Q: What is the starting design, and how does it sit?

A: It is a nanobody against a putative pterin-4-alpha-carbinolamine dehydratase from Gordonia.

Target: MSALPISESEAARSVPGPWQVADGVLVADYTTSNMVKGGEFVARIIDAAEELNHHPDIDLRYSTVHLALLTHSVGALTELDVELAQAISEIATELGLG

Starting binder: QVQLVESGGGLVQAGGSLRLSCAASGFTFIIFKMRWYRQAPGKEREWVAAIYVKRGSTYYADSVKGRFTISRDNAKNTVYLQMNSLKPEDTAVYYCNVKAREGSELAESYWGQGTQVTVSA

Predicted structure:
């Protein structure tokens, strides 16, 4: 099962805010208000990443979570990056972050 | 072809219990997570509960925590929602949702037809 590359513009159109493409990387910043809520968000993101076997870079700060997605084995954005971003967006909605 | 069939809905008095089932028909796909949603008349569909297959983690909407329990059986193709201490506010059509990948395709959501739960005062 190979991941197909996707253009930056198609990736951007396939994900809701706050996701965007910056320097070939699919990124998002979420305001989580406090580290407890951020930790809950990260825990669910880890579950999704494990199920999809595709993992983000996560930067957990006091009131924010920064996420970065890229398919390193391809050196570009792929449909897997979009798939994970969409899963994370669903988690954010479930937690009331959007 | 993927099929999800919910069952177990019905009419129950407030304070009562129901157990919903969602059976996924056998196909060659990998299930990642299973969820329950509900939609009351005139309202948006809302997420209720989720279970992640790989780690077995469960999550609940605040409105149902402590009252509802999501689980799956050993065959991994059936998910349950045990609903206790039911309230009239729980009246809704309950939908099963499964996120799964067939072959090399991206993971997609599959929805059941829904089962009606009605809680009388």
């Amino acid at each position: 099962m190979s991941a197909l590359p996707i253009s930056e513009s198609e990736a951007a159109r396939s994900v809701p805010g706050p996701w965007q493409v910056a320097d070939g990387v699919l990124v998002a910043d979420y305001t989580t208000s406090n580290m407890v809520k951020g930790g809950e968000f990260v825990a669910r993101i880890i579950d999704a990443a494990e199920e999809l076997n595709h993992h983000p870079d996560i930067d957990l700060r006091y009131s924010t979570v920064h996420l970065a997605l890229l398919t390193h084995s391809v050196g570009a954005l792929t449909e897997l990056d979009v798939e994970l971003a969409q899963a994370i967006s669903e988690i954010a909605t479930e937690l009331g972050l959007g | 072809q993927v099929q999800l069939v919910e069952s177990g809905g019905g009419l129950v008095q407030a304070g009562g219990s129901l157990r919903l089932s969602c059976a996924a028909s056998g196909f060659t796909f990998i299930i990642f997570k299973m969820r329950w949603y509900r939609q009351a008349p005139g309202k948006e569909r809302e997420w209720v509960a989720a279970i992640y297959v790989k780690r077995g983690s469960t999550y609940y909407a605040d409105s149902v925590k402590g009252r509802f329990t999501i689980s799956r059986d050993n065959a991994k193709n059936t998910v349950y929602l045990q609903m206790n201490s039911l309230k009239p506010e729980d009246t809704a059509v309950y939908y099963c949702n499964v996120k799964a990948r067939e072959g090399s395709e991206l993971a997609e959501s599959y929805w059941g037809q829904g089962t009606q739960v009605t809680v009388s005062a």

All structures and binding outcomes here are computed, not measured. Numbering runs sequentially along each chain, without an antibody scheme.

The binder lies against acidic helices. Its CDR2 meets target D47, E50 and E51, while F32 in CDR1 rests on E51 and L52. Binder K33, R35 and K99 form salt bridges with target E90, as R101 does with E83.

Q: What would you anticipate from Y59L in CDR2?

A: A large predicted decline. Leucine still touches target R44 but lacks the hydroxyl that hydrogen-bonds to D47. The pose shifts, suggesting that this bond helps position the loop.

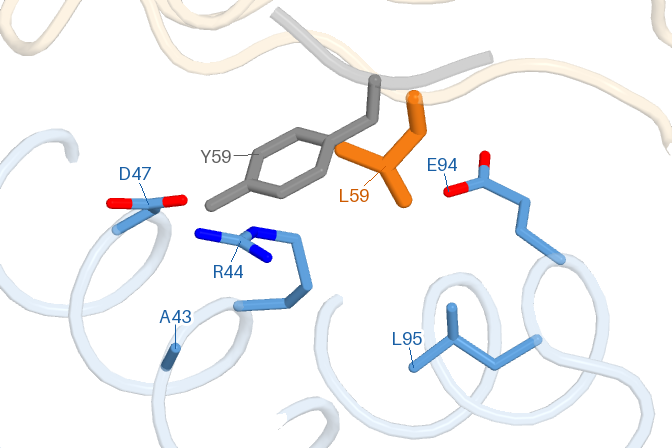
Y59L near target R44 and D47, with the old side chain gray, the new one orange and target residues blue. The close-ups each come from a single predicted structure, whose polar contacts are dashed; only those that persist from model to model count as bonds in the text.

Q: Any binding penalty from V53S+E102V?

A: Yes, a predicted penalty. Serine in CDR2 adds a hydrogen bond to target E51, and CDR3 position 102 has no steady contact either way. Elsewhere, binder F32 loses E51 and K33 loses E90. Neither substitution can be blamed individually.

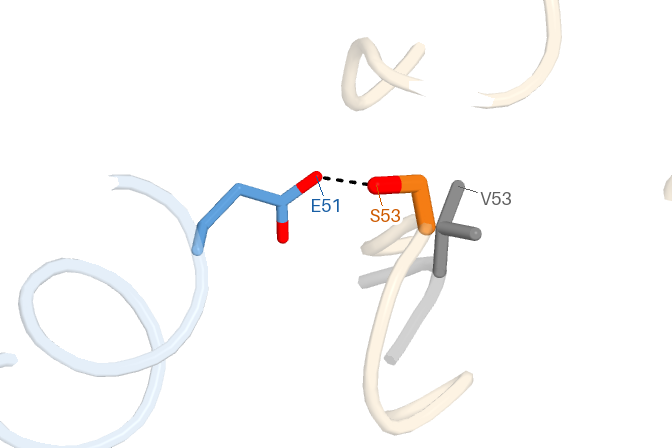
V53S beside target E51.

Q: Which way does binding move with F32L+V53S?

A: Upward in the prediction, making this the incumbent. Binder S53 keeps the backbone hydrogen bond to target E51, while L32 only grazes E51 and L52. The contacts don't explain the gain.

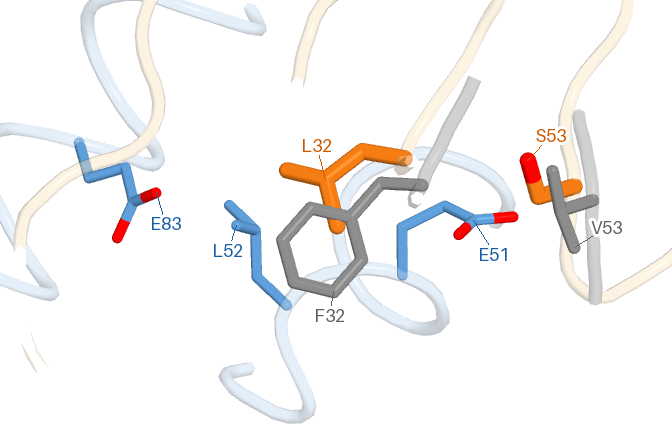
F32L+V53S with target E51, L52 and E83.

Q: What would you expect of L106P+S109H in CDR3?

A: A steep predicted decline from the incumbent. Histidine gains a hydrogen bond to target E90, but proline gives up leucine's packing against E79 and hardly reaches E83. Their separate effects are unclear.

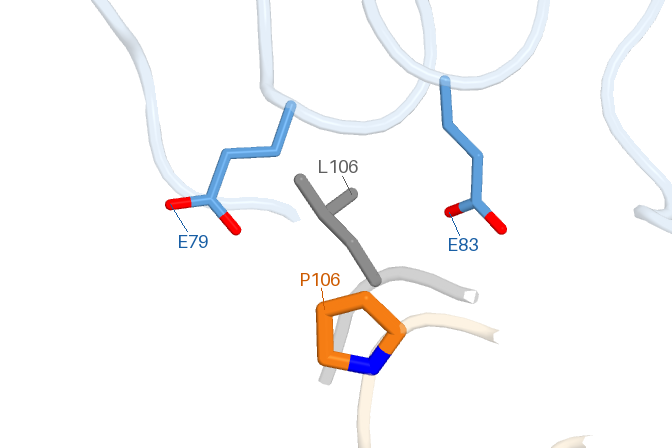
L106P near target E79 and E83.

Q: Does Y52K+R101H carry a penalty?

A: A heavy one is predicted, and no reliable pose emerges. Binder Y52 in CDR2 ordinarily lies against target D47, and R101 in CDR3 touches M1 and pairs with E83. Losing the tyrosine ring or arginine's dependable charge could each matter.

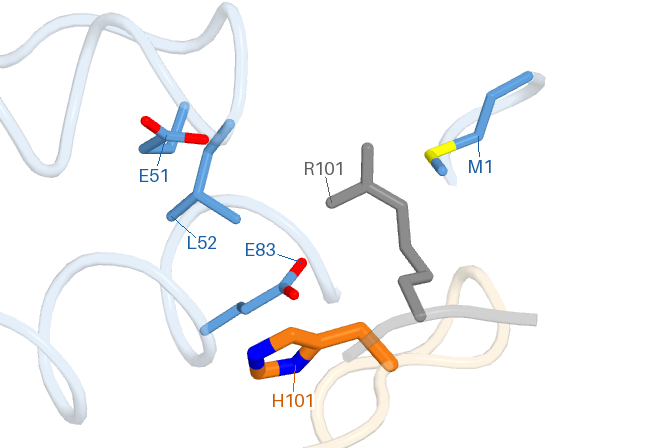
R101H, laid onto the earlier design's pose, near target M1 and E83.

Q: In which direction does Y59L take the current incumbent?

A: Sharply downward in predicted binding, now without a trustworthy pose. This reinforces the inference that the binder needs tyrosine's reach and hydroxyl at target D47.

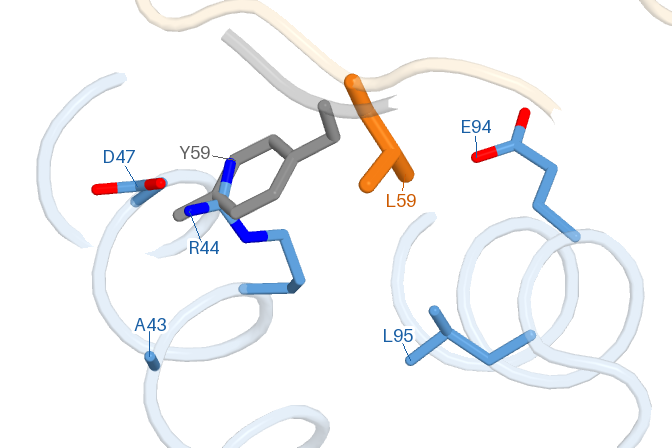
Y59L with target A43, R44 and D47.

Q: What outcome would you anticipate for L32V+R55P?

A: A large predicted decline, with the pose uncertain. Valine shortens a CDR1 side chain already only skimming target E51 and L52. Proline removes CDR2's salt bridge to D47 and its packing on E50, and constrains the backbone. Either could be responsible.

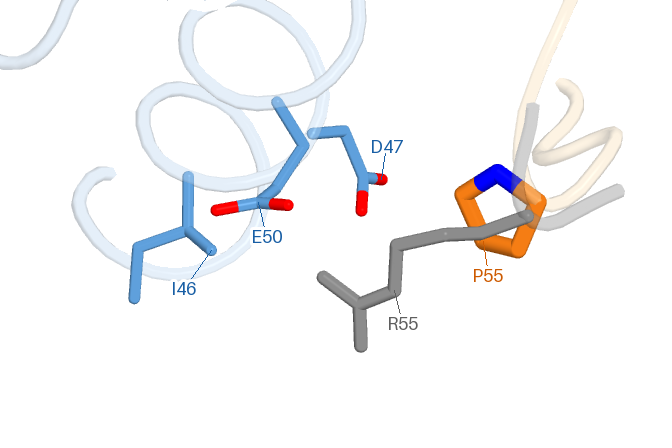
R55P near target D47 and E50.

Q: Any penalty from K33D+S109H?

A: None; a bonus is predicted, and this becomes the incumbent. Binder position 33 gives up its salt bridge to target E90, while H109, unlike serine, hydrogen-bonds to E90 and packs against it. In the framework, Y37 gains a hydrogen bond to target E94 and W47 reaches L95. The pair may relieve crowding of positive side chains around E90.

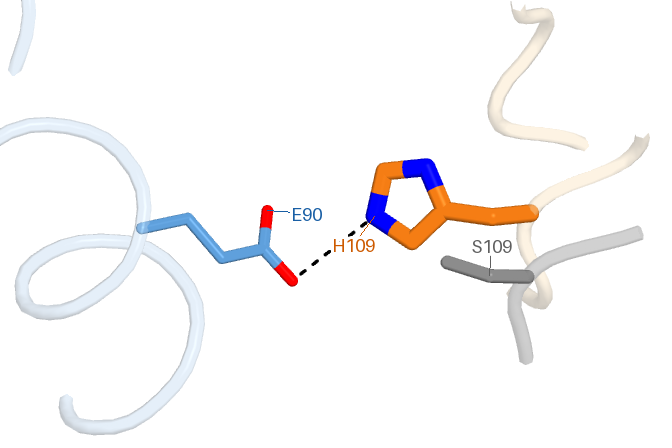
S109H beside target E90.

Q: Which way does L106P alone move binding now?

A: Upward, by prediction, so it joins the incumbent. Proline only brushes target E83, where leucine packs, so any benefit may come from stiffening CDR3. This design differs from the earlier L106P+S109H variant only by K33D, which evidently matters in this combination.

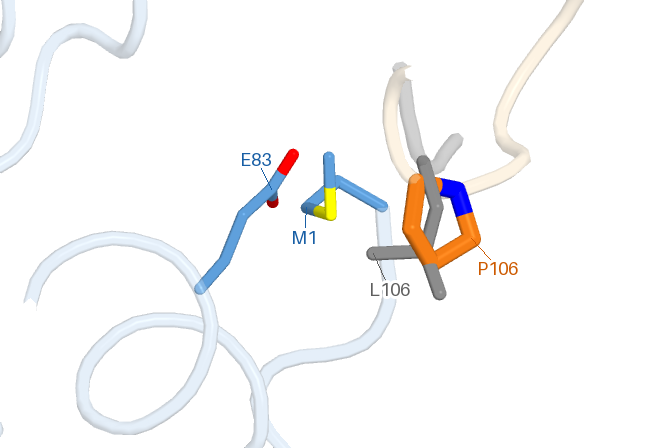
L106P with target M1 and E83.

Q: What would you expect from K99R in CDR3?

A: A predicted decline. Lysine forms a salt bridge with target E90, whereas arginine merely grazes A48, L52, A87 and E90. The charge is the same, so shape probably matters.

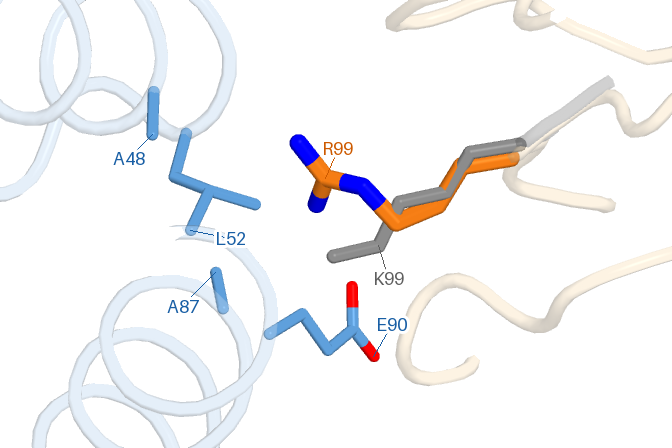
K99R among target A48, L52, A87 and E90.

Q: Is there a cost to K99F?

A: Yes, a large predicted cost. Phenylalanine rests against target A87 but cannot pair with E90, and binder R35 loses its bridge to E90 too. Hydrophobic contact seems a poor replacement for these charge pairs.

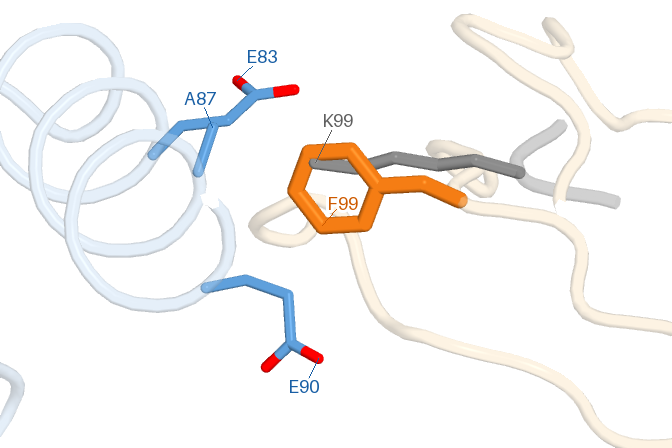
K99F near target A87 and E90.

Q: Where does S57P in CDR2 send binding?

A: Far downward in the prediction, with no dependable pose. Serine hydrogen-bonds to target D47. Proline cannot donate that bond and may also distort the loop.

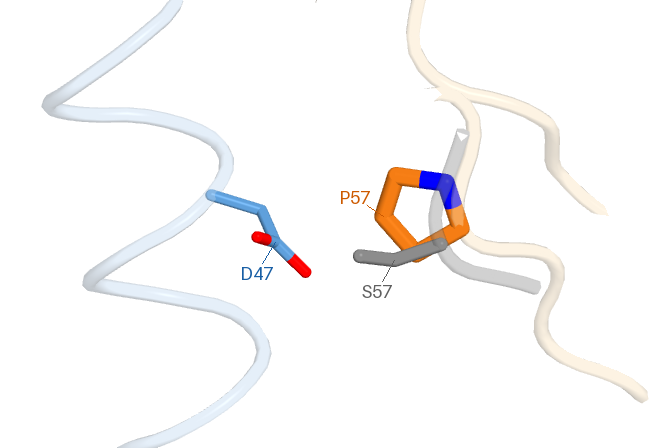
S57P beside target D47.

Q: What would you anticipate from L32F+R101K?

A: A large predicted decline. Binder L32 packs against target E51 and L52 in the incumbent, but phenylalanine makes no steady contact. K101 keeps the salt bridge to E83, yet binder A107 loses its backbone bond there and R35 loses E90. The blame cannot be divided.

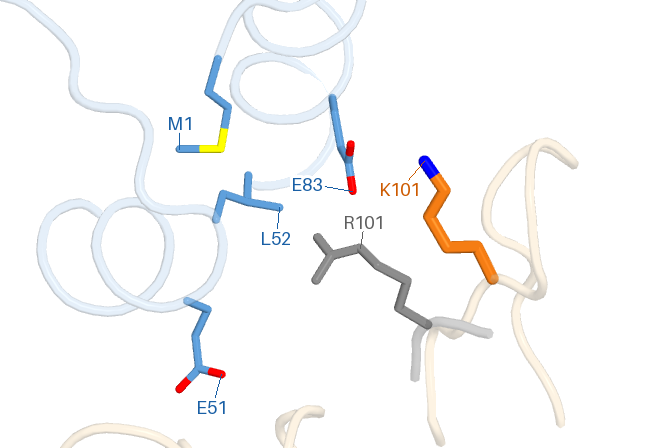
R101K near target M1 and E83.

Q: Any penalty from L32A?

A: Yes, a severe predicted one. Alanine loses the packing against target E51 and L52. Binder Y52 and S53 gain contacts, but R35 again loses E90 and A107 loses E83. Leucine's size may help seat the wider interface.

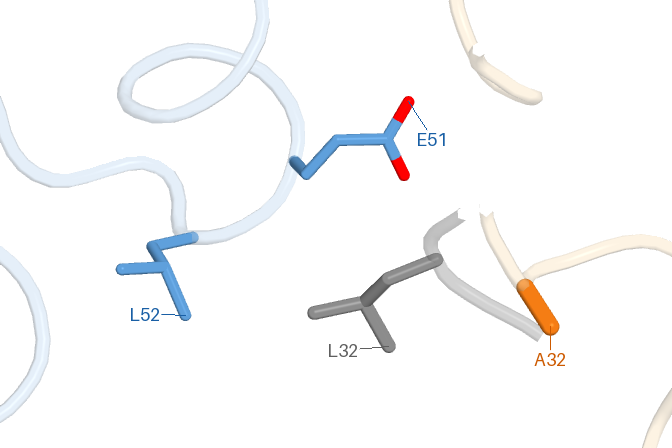
L32A with target E51 and L52.

Q: Which direction does binding take with R35L+K54R?

A: Steeply downward, as modelled, and the pose is unresolved. Leucine removes CDR1's salt bridges to target E90 and E94. Arginine keeps the charge of binder K54, which lies against E50 and bonds through its backbone to E51. The lost bridges are a plausible cause, though neither substitution is isolated.

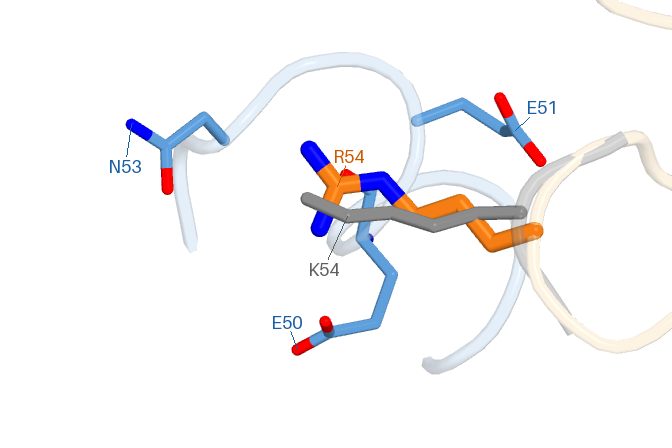
K54R, laid onto the earlier design's pose, near target E50 and E51.

Q: What would you expect of Y52N+S57G?

A: A large predicted decline. Asparagine still touches target D47 but loses tyrosine's hydrogen bond to R44, and glycine loses serine's bond to D47. Binder S53 and Y59 also lose hydrogen bonds, suggesting that CDR2 works as a unit.

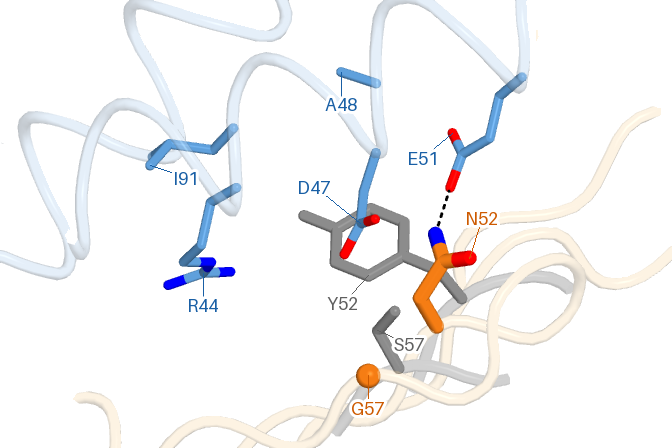
Y52N+S57G near target R44, D47 and E51.

Q: Which design comes out best overall?

A: The one carrying F32L+K33D+V53S+L106P+S109H. Its predicted binding is far better than the starting design's, and its interface is modelled with confidence.

Final binder: QVQLVESGGGLVQAGGSLRLSCAASGFTFIILDMRWYRQAPGKEREWVAAIYSKRGSTYYADSVKGRFTISRDNAKNTVYLQMNSLKPEDTAVYYCNVKAREGSEPAEHYWGQGTQVTVSA

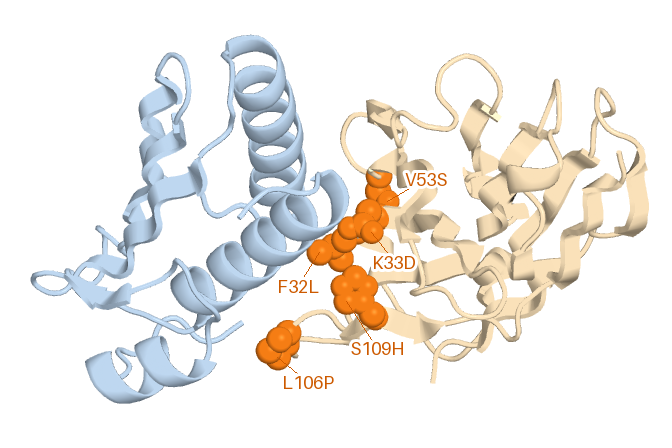
The final complex, with the target pale blue, the binder pale orange and side chains that differ from the start as orange spheres.

Q: What does this target want from a binder?

A: The predictions favor well-placed hydrogen-bond donors and positive charges against its acidic helices. Around target D47, they favor binder Y59 and S57 as donors, alongside Y52 and R55. Target E51 takes backbone bonds from binder S53 and K54, and the E51/L52 patch suits a medium-sized hydrophobic residue, leucine, at binder position 32.

Target E90 is best served by lysine at binder position 99, with R35, which also pairs with E94, and H109. Binder R101 and the A107 backbone hold target E83. More positive charge is not always favored: D33 belongs to the best combination, and P106 helps with D33 and H109 present.

The predictions argue against removing donors to target D47, putting proline in that part of CDR2, shrinking binder L32 to alanine, or replacing K99, even with arginine.